The target is the exosome complex exonuclease from Vairimorpha.

Target sequence: MNKIETTLGIIHKSKGSALYKCADTSVLCTVDFNNRHEQSKIEEYDKLSIDIKFRNINNKSYDEYYSTLIKSVLKKCILNIDICKSVYINLIVDSTSSNTLWCSINALFLGLIECGIPLEYSLYASTSFTNKEDVFLYDKTGKLIWYHGFCNIKSINMDSVYEFYKYVKEVQDFTIKKNLTI

Starting binder sequence: MSEKIKREVEIGDDEVEIRFYDEDDNEELIVTFFLNGFDPDELDVEELADAFQEEIEKGLEERRKQ

Predicted complex (target, then binder):
């Protein structure tokens, strides 16, 4: 089993940050908010704005695809969280593998937790480790809430996916507790 | 039993999306497949939806046993 390594708070200027590593994939995530007063002058007040910059330093061909997909995850899975500001997310990735997407999503949620999103909204991305970048997004209770992929689920070992989710959750929950800000 | 799962399928140009709801219209799961130029008619969307519905129903059963 590939070891997951995580670090919170490594970019002091950002409201939240996380470094997430697994195998040959490394993801640095920063999360920042704009001043709401100034944002209201520019972008119709009362609207939440999410801006994601995704950059894989090894292969930039899919940066817009990953940015769009991750933005969709946030909108679909976090819209019921009261975020009243413009959110700027920067994902800097060093990856040559199919681990890019699930690592990036996990790094993102760790960054969001550090910046003040309540722990009950923690989400955990698991994978079947196929070459097609499947992502299985679970909540803290073990409920599958989002899937993205290219495969028929009947060909996937769902028990293996759930066991990996448990490992991901164990590592990330320990990381959050160690940070002492939670 | 009052645990009937409803679903909606949306087939777009680049994406197939399947949303599952409980009886009260709360979202249980969202499934997306990026087609990436793949013809959606080559997917058996109803078979895929059935497979994910089975996973949802297994999860509901496990939660009730707790």
């Amino acid at each position: 089993m590939n070891k997951i390594e995580t670090t919170l708070g490594i970019i002091h200027k950002s409201k939240g940050s996380a470094l997430y590593k697994c195998a040959d994939t490394s993801v640095l995530c920063t999360v920042d908010f704009n001043n709401r007063h100034e944002q209201s002058k520019i972008e119709e007040y009362d609207k939440l704005s999410i801006d994601i910059k995704f950059r894989n330093i090894n292969n930039k061909s899919y940066d817009e695809y990953y940015s769009t997909l991750i933005k969709s995850v946030l909108k679909k899975c976090i819209l019921n969280i009261d975020i009243c500001k413009s959110v700027y997310i920067n994902l800097i990735v060093d990856s040559t593998s199919s681990n890019t997407l699930w690592c990036s999503i996990n790094a993102l949620f760790l960054g969001l937790i550090e910046c003040g999103i309540p722990l009950e909204y923690s989400l955990y991305a698991s994978t079947s480790f196929t070459n097609k970048e499947d992502v299985f997004l679970y909540d803290k209770t073990g409920k599958l809430i989002w899937y993205h992929g290219f495969c028929n689920i009947k060909s996937i070992n769902m028990d293996s996916v759930y066991e990996f989710y448990k490992y991901v959750k164990e590592v990330q929950d320990f990381t959050i507790k160690k940070n002492l800000t939670i | 039993m009052s645990e009937k799962i409803k679903r909606e399928v949306e087939i777009g140009d680049d994406e197939v999306e399947i949303r599952f709801y409980d009886e009260d219209d709360n979202e249980e799961l969202i499934v997306t497949f990026f087609l990436n130029g793949f013809d959606p008619d080559e997917l058996d969307v109803e078979e895929l939806a059935d497979a994910f519905q089975e996973e949802i129903e297994k999860g509901l059963e496990e939660r009730r046993k707790q």

All structures and effects on binding described here come from computation, and none has been measured.

## Mutant 1

Changing binder leucine 48 to methionine, in the helix, leaves predicted affinity about the same. Neither the starting design nor the mutant can be placed reliably on the target, so there are no contacts to compare. The starting design remains the incumbent.

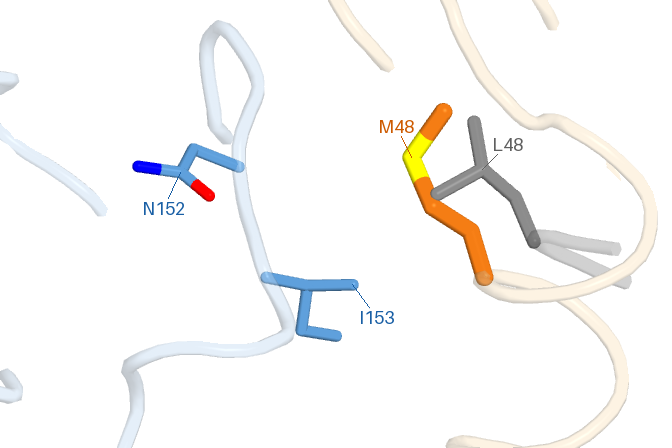
Leucine 48 to methionine near target Asn152 and Ile153, with the old side chain in gray, the new one in orange and target residues in blue. Only one of the repeated predictions is pictured each time, with dashes for its possible hydrogen bonds; only those that persist from model to model count as bonds in the text.

## Mutant 2

Two binder replacements, aspartate 41 to serine in a loop and alanine 51 to phenylalanine in the helix, together give a predicted gain. The binder now adopts a defined pose, in which Phe51 rests against target Ile153 and Met158 and Ser41 makes no lasting contact. A larger nonpolar side chain plausibly suits this hydrophobic patch, although neither replacement is tested alone. Both are carried forward in the new incumbent.

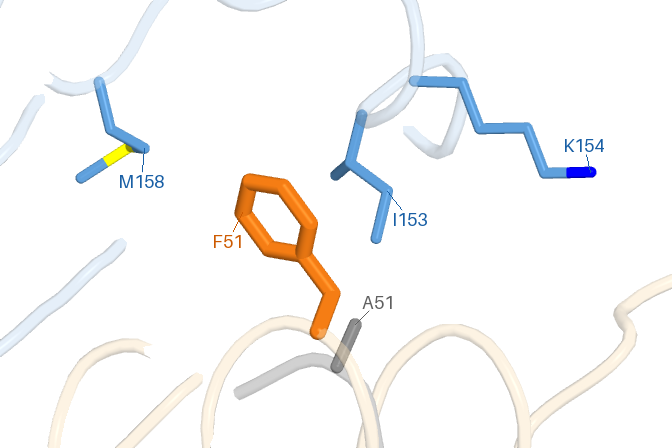
Alanine 51 to phenylalanine, with target Ile153, Lys154 and Met158.

## Mutant 3

Replacing leucine 29 with methionine, in the binder's third strand, has a neutral predicted effect. Leu29 lies against target Leu144, Ile145 and Trp146, and methionine keeps these contacts while also reaching Tyr147. A flexible hydrophobic chain of similar size appears to serve equally well, and the incumbent stands.

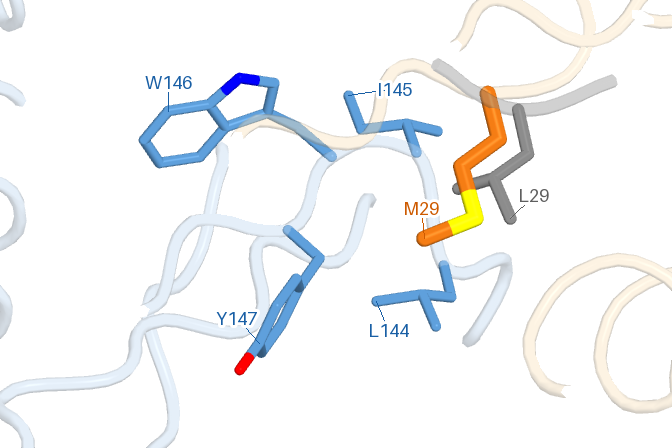
Leucine 29 to methionine, with target Leu144, Ile145, Trp146 and Tyr147.

## Mutant 4

The combination of glutamate 17 to proline and glutamate 28 to glutamine, in the binder's second and third strands, is predicted to impair binding. Glu17 loses its salt bridge to target Lys76, and Glu28 trades its salt bridge to target Lys143 for glancing contacts. Proline also lacks the backbone NH used in strand pairing, so the cost could lie in either lost charge or in a disturbed sheet. The pair is discarded.

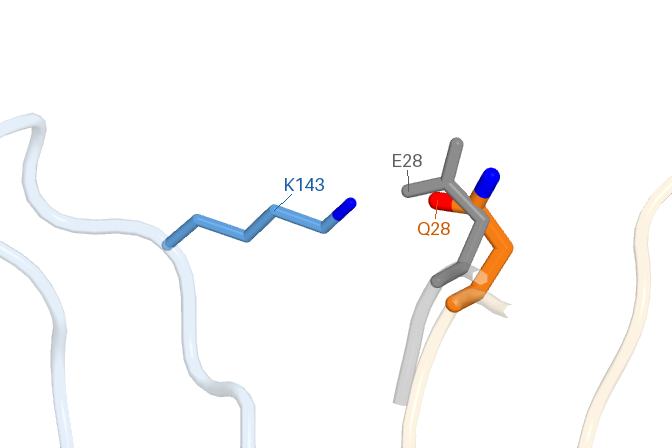
Glutamate 28 to glutamine, with target Lys143.

## Mutant 5

Predicted affinity barely moves when binder phenylalanine 34 is changed to tyrosine. This third-strand ring keeps its contact with target Tyr65, shifts from His148 to Phe150, and adds a backbone hydrogen bond to Gly149. Elsewhere, binder Ile30 meets target Lys76 and the Glu17 salt bridge disappears. The site seems to accept either aromatic residue, and the incumbent is retained.

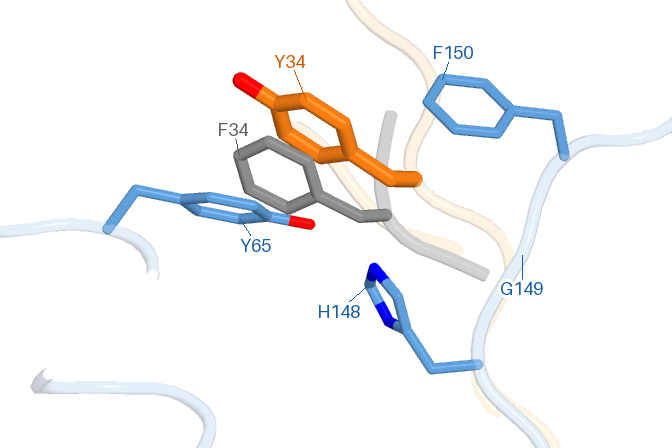
Phenylalanine 34 to tyrosine, with target Tyr65, His148, Gly149 and Phe150.

## Mutant 6

Leucine 29 to isoleucine and leucine 43 to valine, made together in the binder, produce a large predicted loss. In the incumbent, Leu29 covers target residues 144 to 146, while Leu43, in a loop, only grazes target Cys151. The mutant has no reliable pose. Both new side chains branch next to the backbone and may fit poorly, but their effects cannot be separated. Neither is kept.

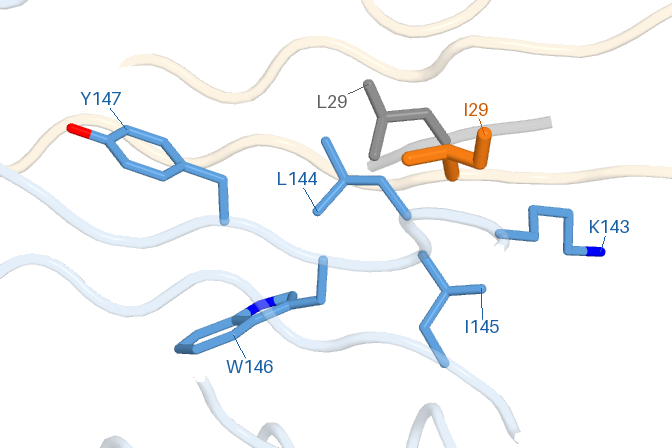
Leucine 29 to isoleucine, with target Lys143 through Tyr147.

## Mutant 7

Changing phenylalanine 52 to leucine in the binder's helix is expected to reduce affinity sharply. The Phe52 ring sits against target Leu144 and Tyr147, and without it the complex can no longer be modelled with confidence. Leucine is still hydrophobic, which suggests that the ring's size or flat shape matters here. Phe52 stays.

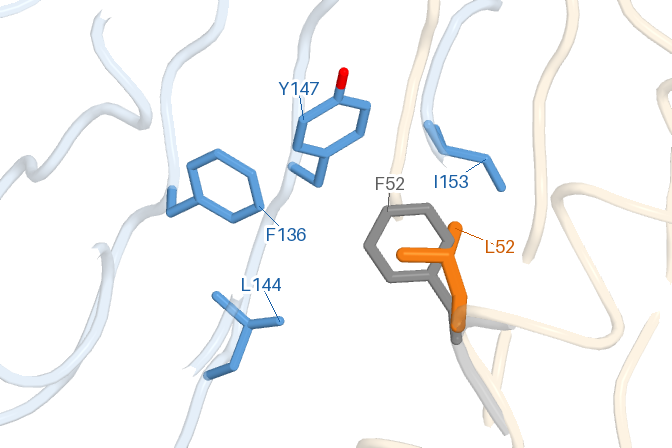
Phenylalanine 52 to leucine, laid onto the earlier design's pose, with target Phe136, Leu144, Tyr147 and Ile153.

## Mutant 8

At the neighboring helix position, phenylalanine 51 to isoleucine makes little predicted difference. Isoleucine still touches target Ile153 but contacts Lys154 in place of Met158, and binder Leu48 loses its hold on Ile153. Position 51 therefore seems not to require an aromatic ring, as a branched aliphatic group does about as well. The incumbent is unchanged.

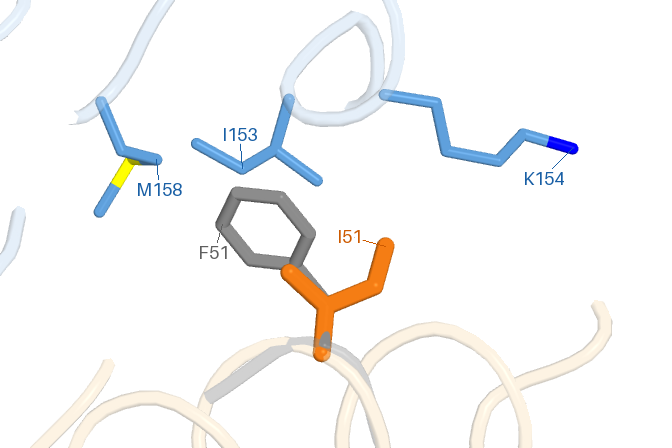
Phenylalanine 51 to isoleucine, with target Ile153, Lys154 and Met158.

## Mutant 9

The predicted effect of valine 31 to alanine, in the binder's third strand, is strongly negative. Val31 leans on target Tyr147, whereas the mutant finds no dependable placement. Alanine offers less nonpolar surface and favors strand structure less than valine does, and either property could account for the result. The replacement is dropped.

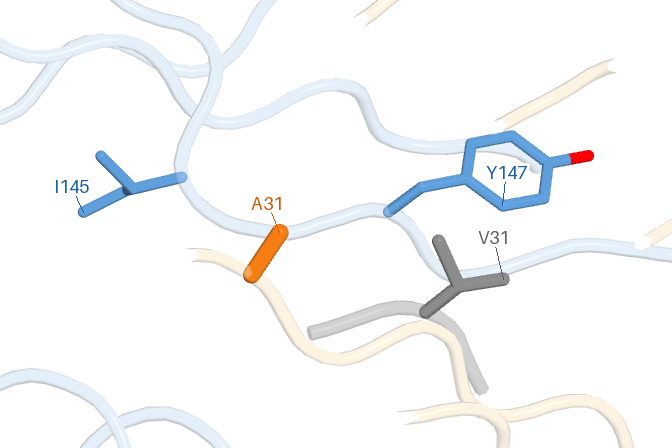
Valine 31 to alanine, laid onto the earlier design's pose, with target Ile145 and Tyr147.

## Mutant 10

Binder leucine 29 to alanine gives a large predicted loss. Leucine spans target Leu144, Ile145 and Trp146, and with only a methyl group in its place the pose becomes uncertain. Given that methionine is tolerated, this position probably needs enough hydrophobic bulk to fill the space beside the target strand. The incumbent keeps Leu29.

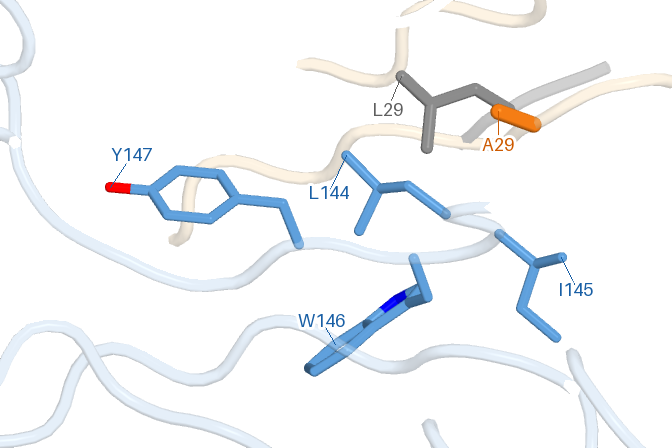
Leucine 29 to alanine, with target Leu144, Ile145, Trp146 and Tyr147.

## Mutant 11

With glutamate 28 to glycine and valine 31 to isoleucine, both in the binder's third strand, predicted affinity is much lower. The incumbent's Glu28 pairs with target Lys143 and its Val31 contacts Tyr147, but the mutant cannot be positioned reliably. Glycine removes the charge and may loosen the strand, while isoleucine may crowd the tyrosine. Either could be responsible, and both are rejected.

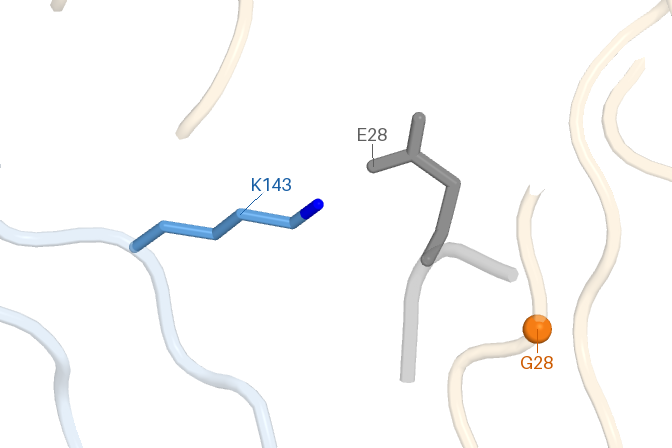
Glutamate 28 to glycine, laid onto the earlier design's pose, with target Lys143.

## Mutant 12

Changing threonine 32 to serine, also in the binder's third strand, is expected to leave affinity essentially unchanged. Both residues form backbone hydrogen bonds with target Tyr147 and Gly149. Threonine's side-chain bonds to His148 and the Tyr147 backbone give way to a bond from the serine backbone to His148. The preserved strand pairing probably matters more than these details, and the incumbent holds.

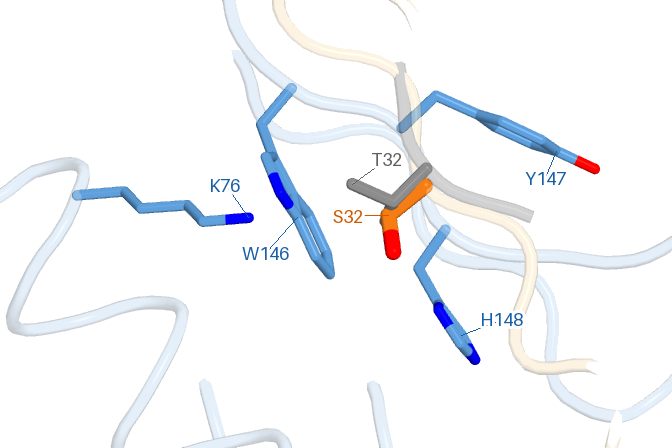
Threonine 32 to serine, with target Lys76, Trp146, Tyr147 and His148.

## Mutant 13

A predicted loss follows the replacement of glutamate 55 with glycine in the binder's helix. Glu55 lies against target Met158, and glycine has no side chain with which to maintain that contact. Glycine also tends to destabilize helices, which may add to the cost. The mutant is set aside.

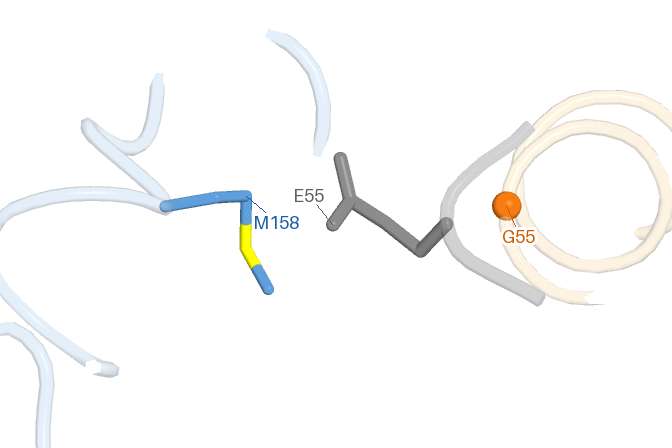
Glutamate 55 to glycine, with target Met158.

## Mutant 14

Glutamate 17 to glutamine, in the binder's second strand, is expected to enhance affinity greatly. The salt bridge to target Lys76 is lost, and Gln17 makes no persistent target contact, so the local contacts do not explain the result.

Farther away, binder Phe34 gains a backbone hydrogen bond with target Cys151, and Phe38 settles against the same residue. Binder Thr32 now rests on target His148 instead of hydrogen bonding to it, while Phe34 leaves His148 and Glu47 leaves Lys154. Removing a charge from this acidic binder may allow a better overall seating. The lost Lys76 bridge alone is also unlikely to explain mutant 4. This mutant becomes the incumbent.

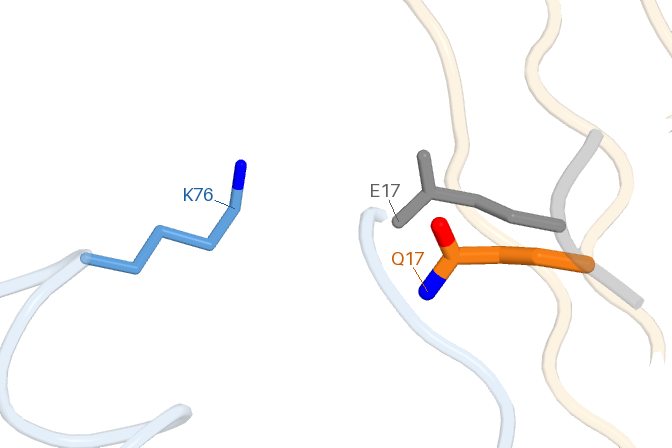
Glutamate 17 to glutamine, with target Lys76.

## Mutant 15

In the binder's helix, glutamate 55 to phenylalanine combined with glycine 59 to serine is predicted to impair binding severely. Phe55 contacts target Leu144 as well as Met158, and position 59 stays clear of the target. However, binder Phe51 shifts from target Ile156 to Ile153, and the backbone bond between binder Phe34 and target Cys151 is lost. The added bulk may displace the binder despite new contacts elsewhere, though neither replacement is isolated. The incumbent stays.

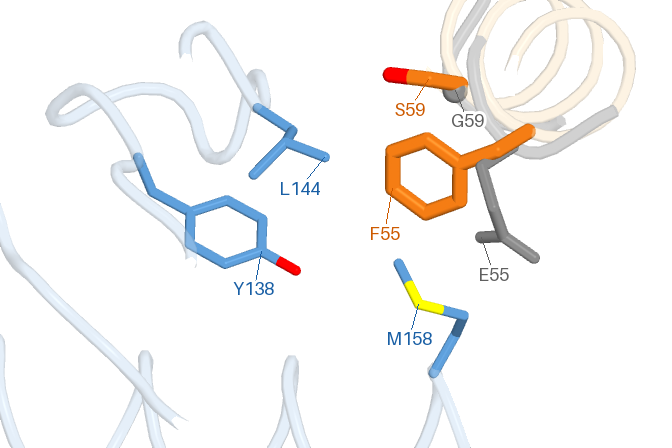
Glutamate 55 to phenylalanine and glycine 59 to serine, with target Tyr138, Leu144 and Met158.

## Mutant 16

Predicted affinity falls steeply with threonine 32 to histidine in the binder's third strand and glutamate 54 to glutamine in its helix. His32 keeps the backbone bonds to target Tyr147 and Gly149 and touches Trp146 in addition to His148. Position 54 has no stable target contact in either design. The bond from binder Phe34 to target Cys151 again disappears, perhaps because the larger ring shifts the strand, although Gln54 may contribute. Neither replacement is adopted.

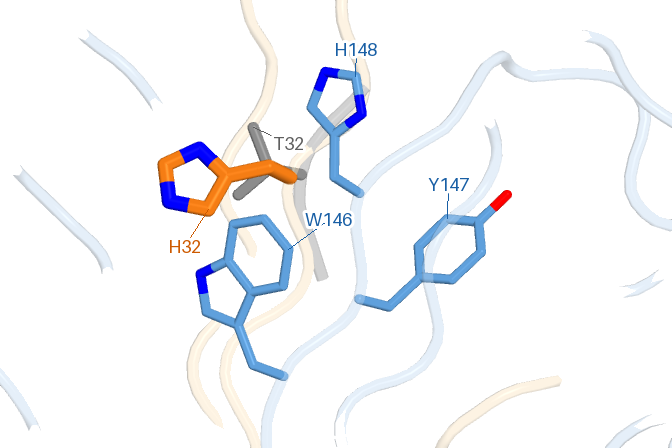
Threonine 32 to histidine, with target Trp146, Tyr147 and His148.

## Mutant 17

Asparagine 36 to glutamine, in a binder loop, has a strongly negative predicted effect. Asn36 only brushes target Tyr62 and Phe150, whereas the longer glutamine lies against Phe150, and binder Phe33 gains a contact with target Cys151. These added contacts do not account for the loss. Asparagine may support a loop shape that glutamine cannot, and it is retained.

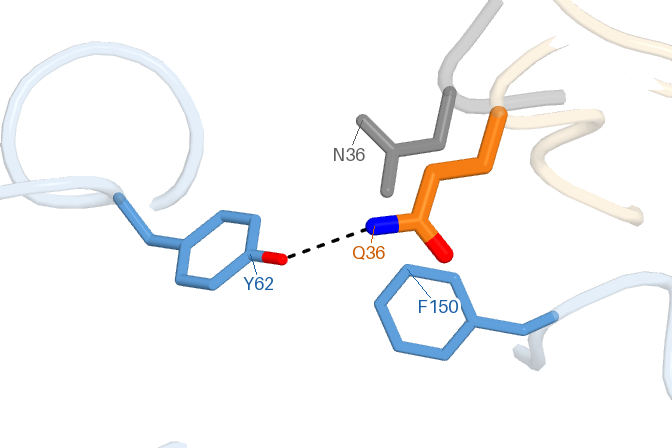
Asparagine 36 to glutamine, with target Tyr62 and Phe150.

## Mutant 18

Changing binder leucine 29 to histidine brings a large predicted loss. Leucine's contacts with target Leu144, Ile145 and Trp146 give way to a complex with no well-defined pose. A rigid, polar ring is probably a poor match for a site that accepts leucine and methionine. The incumbent is kept.

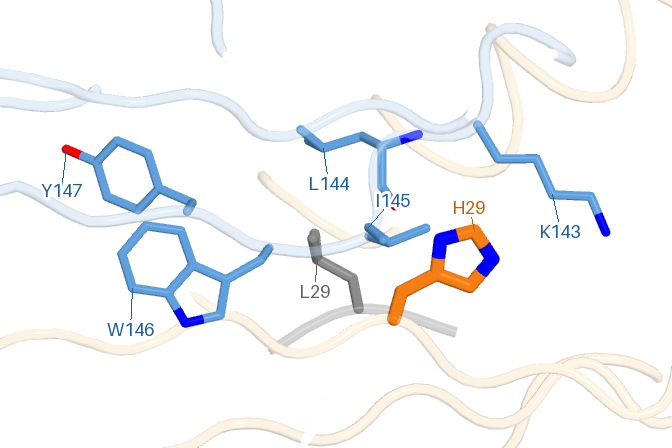
Leucine 29 to histidine, with target Lys143 through Tyr147.

## Final design

The best design overall is mutant 14, which carries aspartate 41 to serine, alanine 51 to phenylalanine and glutamate 17 to glutamine. Its predicted affinity is far higher than that of the starting design, and its interface is modelled with confidence.

Final binder sequence: MSEKIKREVEIGDDEVQIRFYDEDDNEELIVTFFLNGFDPSELDVEELADFFQEEIEKGLEERRKQ

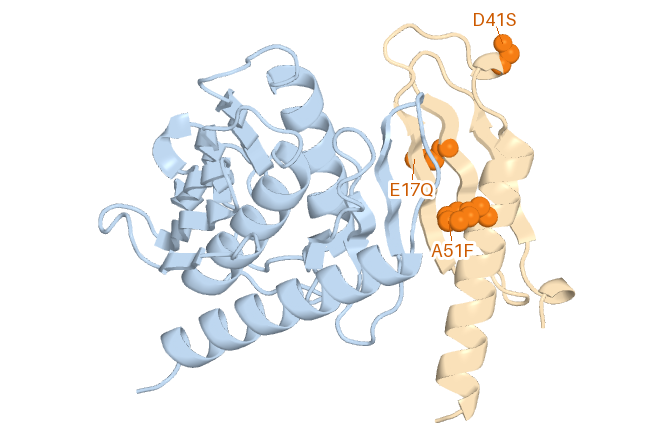
The final complex, with the target in pale blue, the binder in pale orange and the side chains that differ from the start as orange spheres.

## What the target favors

The predictions favor a binder strand that pairs with the target strand, with backbone hydrogen bonds from binder Ile30, Thr32 and Phe34 to target Ile145, Tyr147, Gly149 and Cys151. Along this strand, the binder does best with leucine or methionine at 29, valine at 31, a small hydroxyl-bearing residue at 32 and an aromatic ring at 34. Binder Phe33 covers target Tyr147 and Ile153, and Phe38 and Leu43 meet Cys151. At the edge, binder Glu27 and Glu28 form salt bridges with target Lys76 and Lys143, although their individual value is untested.

On the binder's helix, the predictions favor phenylalanine at 52 against target Leu144 and Tyr147, a sizable hydrophobic residue at 51, and glutamate over glycine at 55 beside Met158. Binder Leu48 adds a contact with target Ile153. Away from the main contacts, glutamine is preferred to glutamate at binder position 17, and asparagine to glutamine at 36.

The predictions argue against shrinking binder positions 29, 31 or 52 and against a polar ring at 29. Added bulk at 32 or 55 is also suspect, though it is seen only in paired replacements. Extra contacts and salt bridges do not by themselves raise predicted affinity, and well-fitted hydrophobic side chains around an intact strand pairing appear to count for more.